Designing a minibinder against an arginine repressor

The target is an arginine repressor from Planctomycetota.

Target sequence: MAATKVQRHRAIARLIAGAELHSQHELQRELAAQGIRTTQATLSRDLAELGVLKGAGGYRLQDGTPEPSGDALDALARRLLAGVEQAGNLVVLHTPPGQASALAVQLDRSSMRGVVGTIAGDDCVFVATRTASNAKELVRRLTVAASPARRKATA

Starting binder sequence: MSEEEEERERRRRRLRARLRTISYRLRVVRRRDGSGDDRFYDRRRDVFDFILKALEKAVDDEDGPDARRLLRLIRRRFREFLERLRQ

This is the structural model for those sequences.
């Protein structure tokens, strides 16, 4: 099975978080067990791009590096989120056509505090939260994640 | 009252009526096989109820693209929910 760079990076992060891996050979073996083939050169670049460090307990993500599941949600929000609205305990997310389901699935699988569930259309997601504070926190996080345009503004 | 305000009020009434219809059907929905222990369906029903209440409040603000688009989404997902209950 051919894997995209994103799929490969996610698998690496999961493996590093879930086990003590001490060499690239071990990591390659575990990736191969998941059906992901890579070379040592590609893997070395992947680890550098991910900011992975090697310590006494094996590979680790860099200090202060977001957890892999958090990165996935933030990455999708950065690419897909066109708007965010709050109405009490309801958060409405807007996306380009065809993209809402991916964001909704990631929200349902995340451990975001207070998210009760989601309903997705083609270009929007309704997110139900337990409290208005949960909704406000979700809006803040997704708004921050979607704001890399400030870094791109070459002003 | 201006013609523009009258048209806006008519649109709000239509949206509100559609939301009331969905809310009514949600309240009377029952599983066909009578199973009483399906937390997935109970949770999904609660999410629909939560969202429908929020949309009712939003309809007074404007019947713009957000309200109509959100209504269409809810209707589609509700229909899918009902179909799964029939199986």
């Amino acid at each position: 099975m051919a894997a995209t760079k994103v799929q490969r990076h996610r698998a690496i992060a999961r493996l590093i978080a879930g086990a003590e891996l001490h060499s690239q050979h071990e990591l390659q073996r575990e990736l191969a067990a998941q059906g992901i083939r890579t070379t040592q050169a590609t893997l070395s670049r992947d680890l550098a791009e991910l900011g992975v460090l090697k310590g006494a307990g094996g590979y680790r993500l860099q200090d202060g590096t977001p957890e892999p599941s958090g990165d996935a949600l933030d990455a999708l929000a950065r690419r897909l989120l066109a708007g965010v609205e709050q109405a009490g305990n309801l958060v409405v997310l807007h996306t380009p056509p065809g993209q809402a389901s991916a964001l909704a699935v990631q929200l349902d699988r995340s451990s975001m505090r207070g998210v009760v569930g989601t309903i997705a259309g083609d270009d929007c997601v309704f997110v139900a939260t337990r409290t208005a504070s949960n909704a406000k926190e979700l809006v803040r996080r997704l708004t921050v994640a979607a704001s890399p345009a400030r870094r791109k503004a070459t002003a | 009252m201006s013609e523009e305000e009258e048209e806006r009020e008519r649109r709000r009434r239509r949206l509100r009526a559609r939301l009331r219809t969905i809310s009514y059907r949600l309240r009377v929905v029952r599983r066909r096989d009578g199973s009483g222990d399906d937390r997935f369906y109970d949770r999904r029903r609660d999410v629909f109820d939560f969202i429908l209440k929020a949309l009712e409040k939003a309809v007074d603000d404007e019947d713009g693209p957000d309200a109509r688009r959100l209504l269409r989404l809810i209707r589609r997902r509700f229909r899918e929910f009902l179909e799964r209950l029939r199986q």

All structures and binding outcomes here are computed predictions, not measurements.

We begin with p.Arg44Lys and p.Phe48His in the binder's second helix, and the predicted binding verdict is: worsened. Neither this variant nor the starting design can be placed reliably on the target, so contacts offer no explanation. The starting design remains the incumbent, the best design so far, on which the next variant is built.

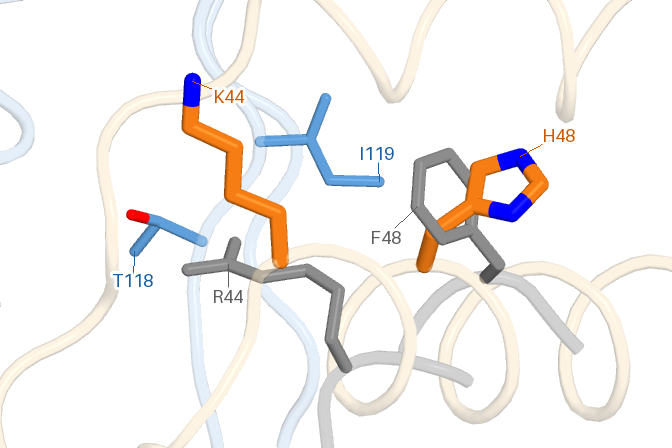
Binder replacements p.Arg44Lys and p.Phe48His, with old side chains in gray, new ones in orange, and target Thr118 and Ile119 in blue. Only one of the repeated predictions is pictured each time, with dashes for its possible hydrogen bonds; the discussion ignores those that don't recur across predictions.

For the variant with p.Ile51Tyr and p.Arg77Tyr, we'd expect weaker binding than the incumbent's. It puts large aromatic rings on the second and third helices, but its position on the target is again too uncertain to interpret. Both replacements are dropped.

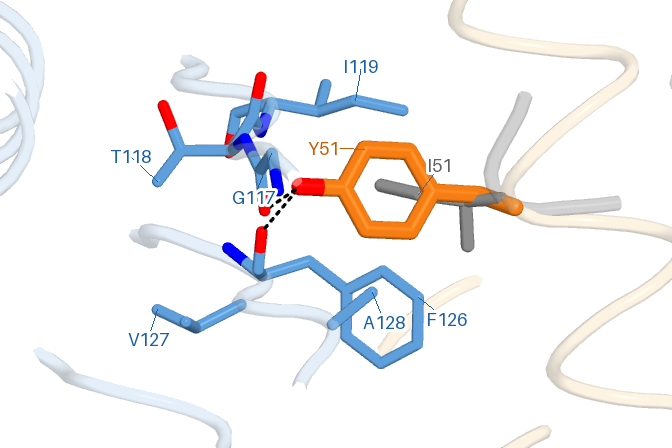
The p.Ile51Tyr site with target Ile119 and Phe126, the old binder overlaid on the new pose.

The variant with p.Phe50Tyr and p.Arg77Val, set against the incumbent, is predicted to be a stronger binder. A well-defined complex now emerges. Binder Tyr50 lies against target Ala128 and hydrogen-bonds to target Asn89 and the Thr129 backbone, while binder Val77 nestles against target Gly121, Cys124 and Phe126. Tyrosine adds a hydroxyl that phenylalanine lacks, and compact valine plausibly suits its largely nonpolar patch better than arginine or tyrosine does. We cannot divide the credit, and both are carried forward.

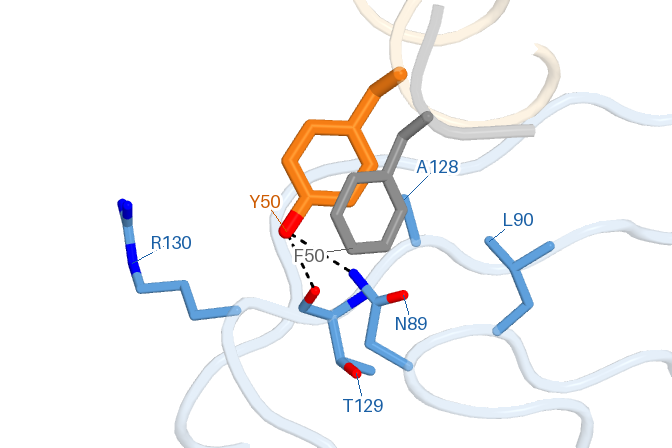
The p.Phe50Tyr site with target Asn89, Ala128 and Thr129.

The predicted effect of p.Phe48Leu with p.Glu80Leu on binding, judged against the incumbent, is a large reduction. Binder Phe48 had rested on target Ile119, and binder Glu80 had met target Gly121 and Asp122, hydrogen-bonding to the latter's backbone. Leucine supplies neither a flat ring nor a polar group, and either loss might explain why the variant has no dependable placement. The incumbent stays.

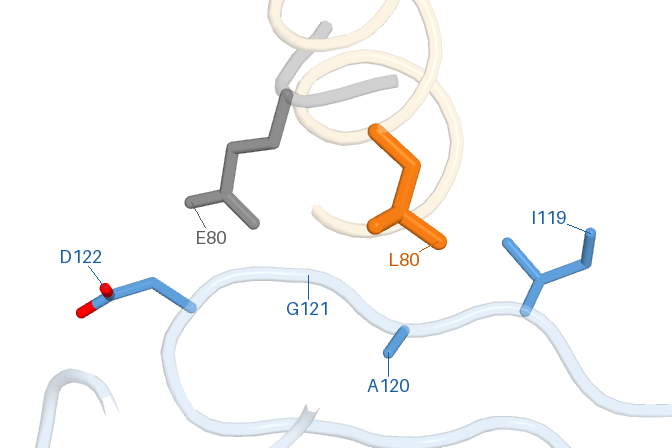
The p.Glu80Leu site with target Gly121 and Asp122, the variant overlaid on the earlier pose.

For p.Leu73Tyr with p.Arg84Ile, the computed binding verdict is: greatly worsened. In the incumbent, Leu73 fits against target His94, Cys124 and Phe126, and binder Arg84 hydrogen-bonds to the backbone of target Ala120. Tyrosine may crowd the first site, and an isoleucine side chain cannot make that bond, but the new complex is too uncertain to tell which matters. Neither is kept.

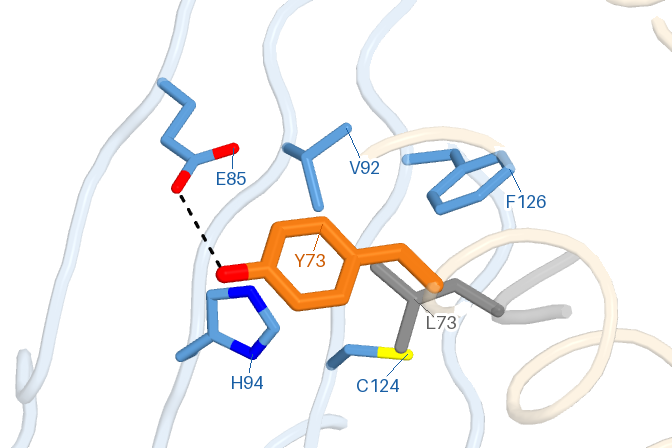
The p.Leu73Tyr site with target His94, Cys124 and Phe126.

With p.Val47Ile and p.Ala54Ser, we'd expect binding to be stronger than the incumbent's. Binder Val47 had touched target Gly117, Thr118 and Ile119, and isoleucine retains Gly117 and Ile119. Binder Ser54 preserves alanine's contact with target Leu90 and adds a hydrogen bond to target Asn89. Gaining a polar partner for so little extra bulk is a plausible benefit, though it is not tested alone. Both replacements join the incumbent.

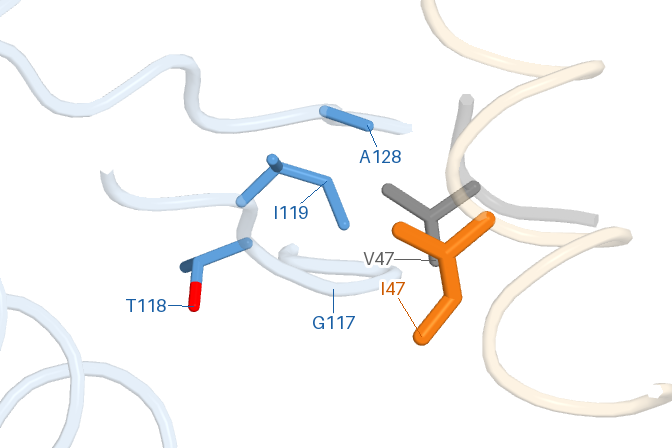
The p.Val47Ile site with target Gly117, Thr118 and Ile119.

The variant with p.Ile51Trp and p.Phe81Ile is modelled as a far weaker binder than the incumbent. Binder Ile51 had sat against target Leu90, Ile119 and Phe126, whereas binder Phe81 had no consistent partner on the target. The variant finds no clear binding position, perhaps because tryptophan overfills that hydrophobic site, although losing Phe81 could also disturb the binder's own fold. It is set aside.

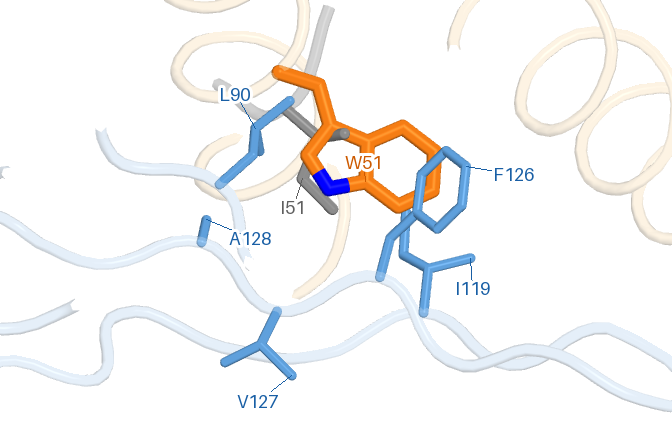
The p.Ile51Trp site with target Leu90, Ile119 and Phe126.

The expected effect of p.Arg69Lys with p.Leu70Arg is a steep fall in binding relative to the incumbent. Binder Arg69 had formed a salt bridge with target Glu85, and binder Leu70 had just grazed target Ala87, Val92 and Phe126. Lysine keeps the charge with less reach, while the new arginine brings charge toward a nonpolar surface. Either could account for the poorly defined complex, and both are discarded.

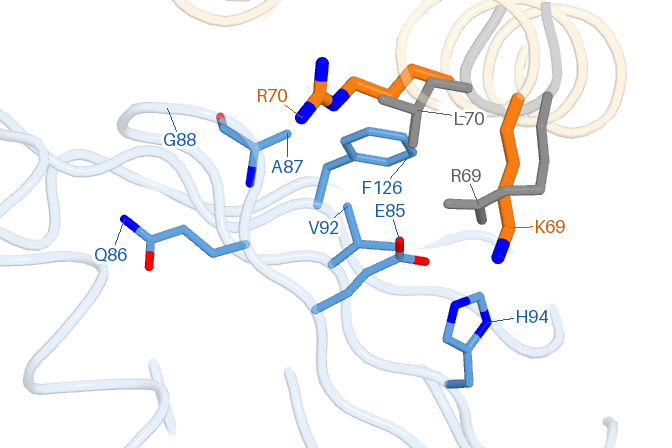
The p.Arg69Lys and p.Leu70Arg sites with target Glu85, Ala87, Val92 and Phe126, the variant overlaid on the earlier pose.

On p.Ile51Val with p.Glu80His, the predicted binding verdict is: improved. The smaller binder Val51 still meets target Leu90 and Phe126 but gives up Ile119, which binder Val77 now reaches. Binder His80 stays against target Gly121 without glutamate's hydrogen bond to the target Asp122 backbone. The helices may settle more comfortably, but these contacts do not clearly explain the gain. This variant becomes the incumbent.

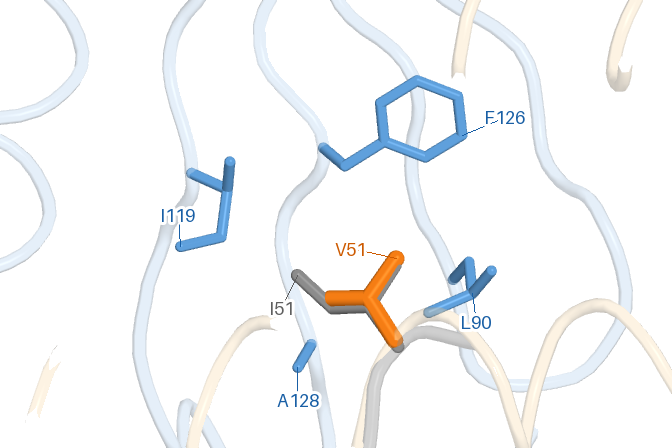
The p.Ile51Val site with target Leu90, Ile119 and Phe126.

For the variant combining p.Tyr50His, p.Val51Tyr and p.Ser54Asn, we'd expect much weaker binding than the incumbent's. Binder Tyr50 had engaged target Val116, Ala128 and the Thr129 backbone. Binder Val51 and Ser54 had both touched target Leu90, the serine also bonding to target Asn89. No trustworthy arrangement survives. Excess bulk at binder position 51 would agree with the earlier aromatic replacements there, but its neighbours may contribute. None is retained.

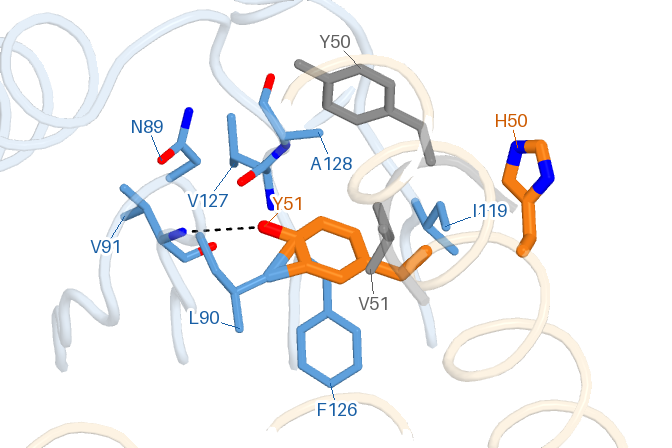
The p.Tyr50His and p.Val51Tyr sites with target Asn89, Leu90, Phe126 and Ala128.

The variant with p.Ile47Leu and p.Val51Phe, compared with the incumbent, is a much weaker binder in the prediction. Binder Ile47 had lain along target Gly117, Thr118 and Ile119, and binder Val51 against target Leu90 and Phe126. The new contacts cannot be assigned with confidence. Since both replacements are hydrophobic, the likely trouble is shape, whether leucine's different branching or phenylalanine's size. The incumbent stands.

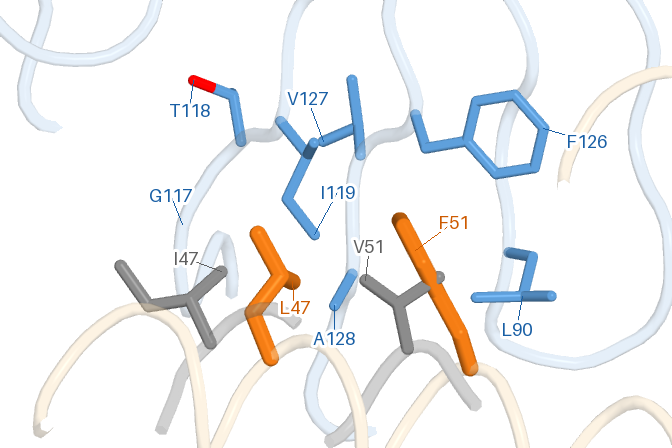
The p.Ile47Leu and p.Val51Phe sites with target Leu90, Gly117, Ile119 and Phe126.

The computed effect of p.Val51Asn with p.Arg69Tyr on binding is a large reduction from the incumbent. Asparagine puts a polar amide where valine met target Leu90 and Phe126, and uncharged tyrosine cannot reproduce arginine's salt bridge to target Glu85. Either mismatch could leave the binder without a settled position, as happens here. Neither goes forward.

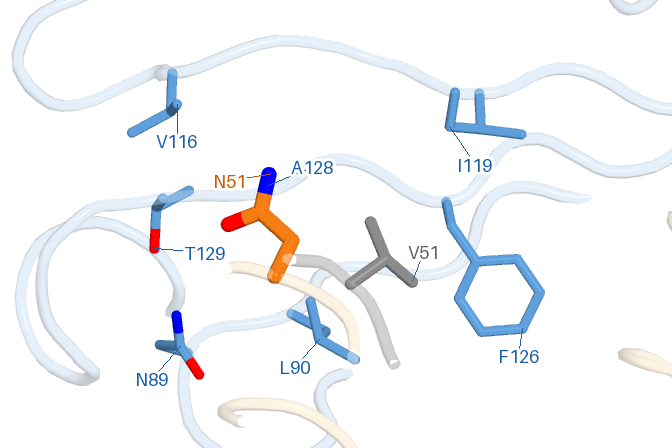
The p.Val51Asn site with target Leu90, Ile119 and Phe126, the variant overlaid on the earlier pose.

For p.Arg44Lys, p.Ala58Val and p.Asp66His together, the modelled binding verdict is: improved. Binder Lys44 keeps arginine's salt bridge to target Asp108 and its hydrogen bond to the target Thr118 backbone, and adds a bond to that threonine's side chain. Binder Val58 offers target Ala87 more nonpolar surface than alanine did. Binder His66 hydrogen-bonds to target Glu85, whereas the aspartate, negative like Glu85, had no lasting contact. Elsewhere, binder Leu55 gains target Phe126 and binder Leu70 gains target Ala87. All three replacements are kept, their separate contributions unknown.

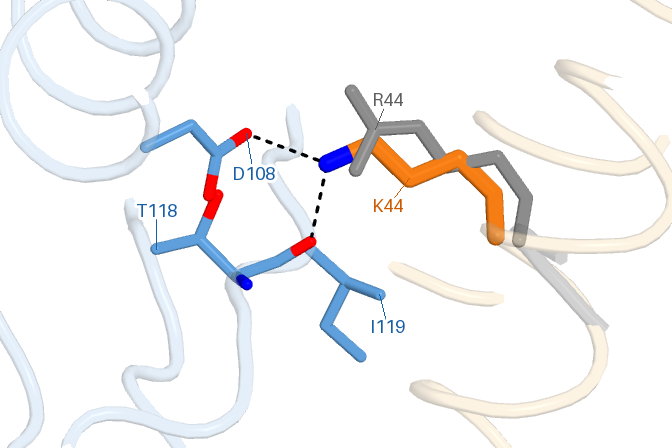
The p.Arg44Lys site with target Asp108, Thr118 and Ile119.

With p.Met1Ser and p.Phe48His, we'd expect binding far weaker than the incumbent's. Binder residue 1 has no stable target contact in either form, and binder His48 meets target Ile119 as phenylalanine did. However, Lys44 loses its bond to the side chain of target Thr118 and Leu55 leaves target Phe126, although binder Phe78 picks up target Ile119. A polar ring may be a poor partner for isoleucine even while touching it. The incumbent is unchanged.

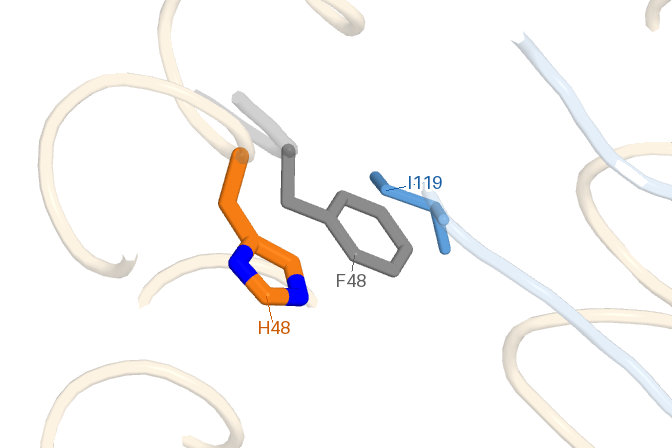
The p.Phe48His site with target Ile119, the old binder overlaid on the new pose.

The variant with p.Phe48His and p.Glu56Met, set against the incumbent, is predicted to bind much more weakly. Binder position 56 does not consistently engage the target before or after. Binder His48 retains target Ile119, but the Lys44 bond to the target Thr118 side chain again disappears, as does binder Leu70's contact with target Ala87. The recurrence points toward the histidine, though it is never tested alone. This variant is dropped too.

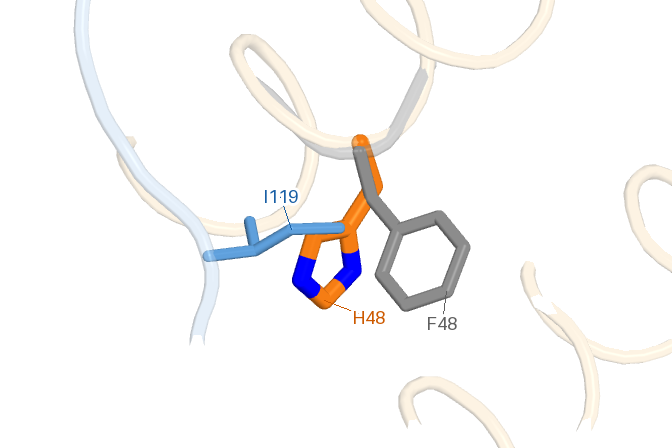
Target Ile119 and the p.Phe48His replacement, with the old binder superimposed on the new pose.

The predicted effect of p.Phe48His with p.Leu73Ala on binding, judged against the incumbent, is a large reduction. Besides changing the ring that met target Ile119, this variant shortens the side chain that reached target His94, Cys124 and Phe126. Unlike the previous two, it cannot be positioned reliably, which suggests that losing leucine's packing carries a cost of its own. Neither replacement is adopted.

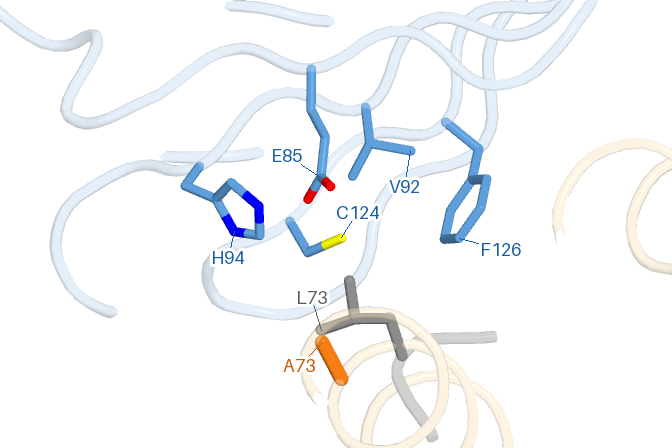
The p.Leu73Ala site with target His94, Cys124 and Phe126, the variant overlaid on the earlier pose.

The best design overall therefore carries p.Arg44Lys, p.Val47Ile, p.Phe50Tyr, p.Ile51Val, p.Ala54Ser, p.Ala58Val, p.Asp66His, p.Arg77Val and p.Glu80His. Its interface is confidently modelled, and it is predicted to bind far better than the starting design.

Final binder sequence: MSEEEEERERRRRRLRARLRTISYRLRVVRRRDGSGDDRFYDRKRDIFDYVLKSLEKVVDDEDGPHARRLLRLIRRVFRHFLERLRQ

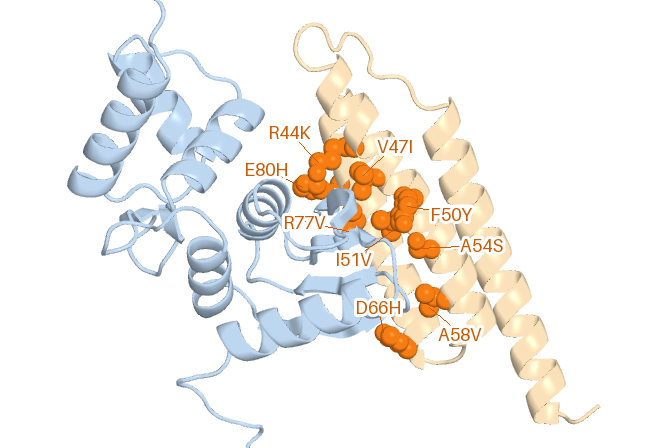
The whole final complex, with the target pale blue, the binder pale orange, and side chains that differ from the start as orange spheres.

Against this target, the predictions favor two helices presenting a closely fitted hydrophobic face to target Leu90, Ile119 and Phe126. On the binder, that means phenylalanine at 48, isoleucine at 47, compact valines at 51 and 77, and leucine at 73, supported by Leu55, Val58, Leu70 and Ile74. Around that face they favor matched polar groups: binder Lys44 for target Asp108 and Thr118, Tyr50 for the target Thr129 backbone, Ser54 for target Asn89, His66 and Arg69 for target Glu85, and Arg76 for target Asp123. Binder His80 rests on the target loop at Gly121 and Asp122.

Because replacements come in groups, what to avoid is an inference. The most repeated warnings are against aromatic bulk at binder position 51 and histidine at 48. With less evidence, the predictions also disfavor a polar residue at 51, a charge at 70, leucine at 48 or 80, a much larger or smaller side chain at 73, and giving up arginine at 69.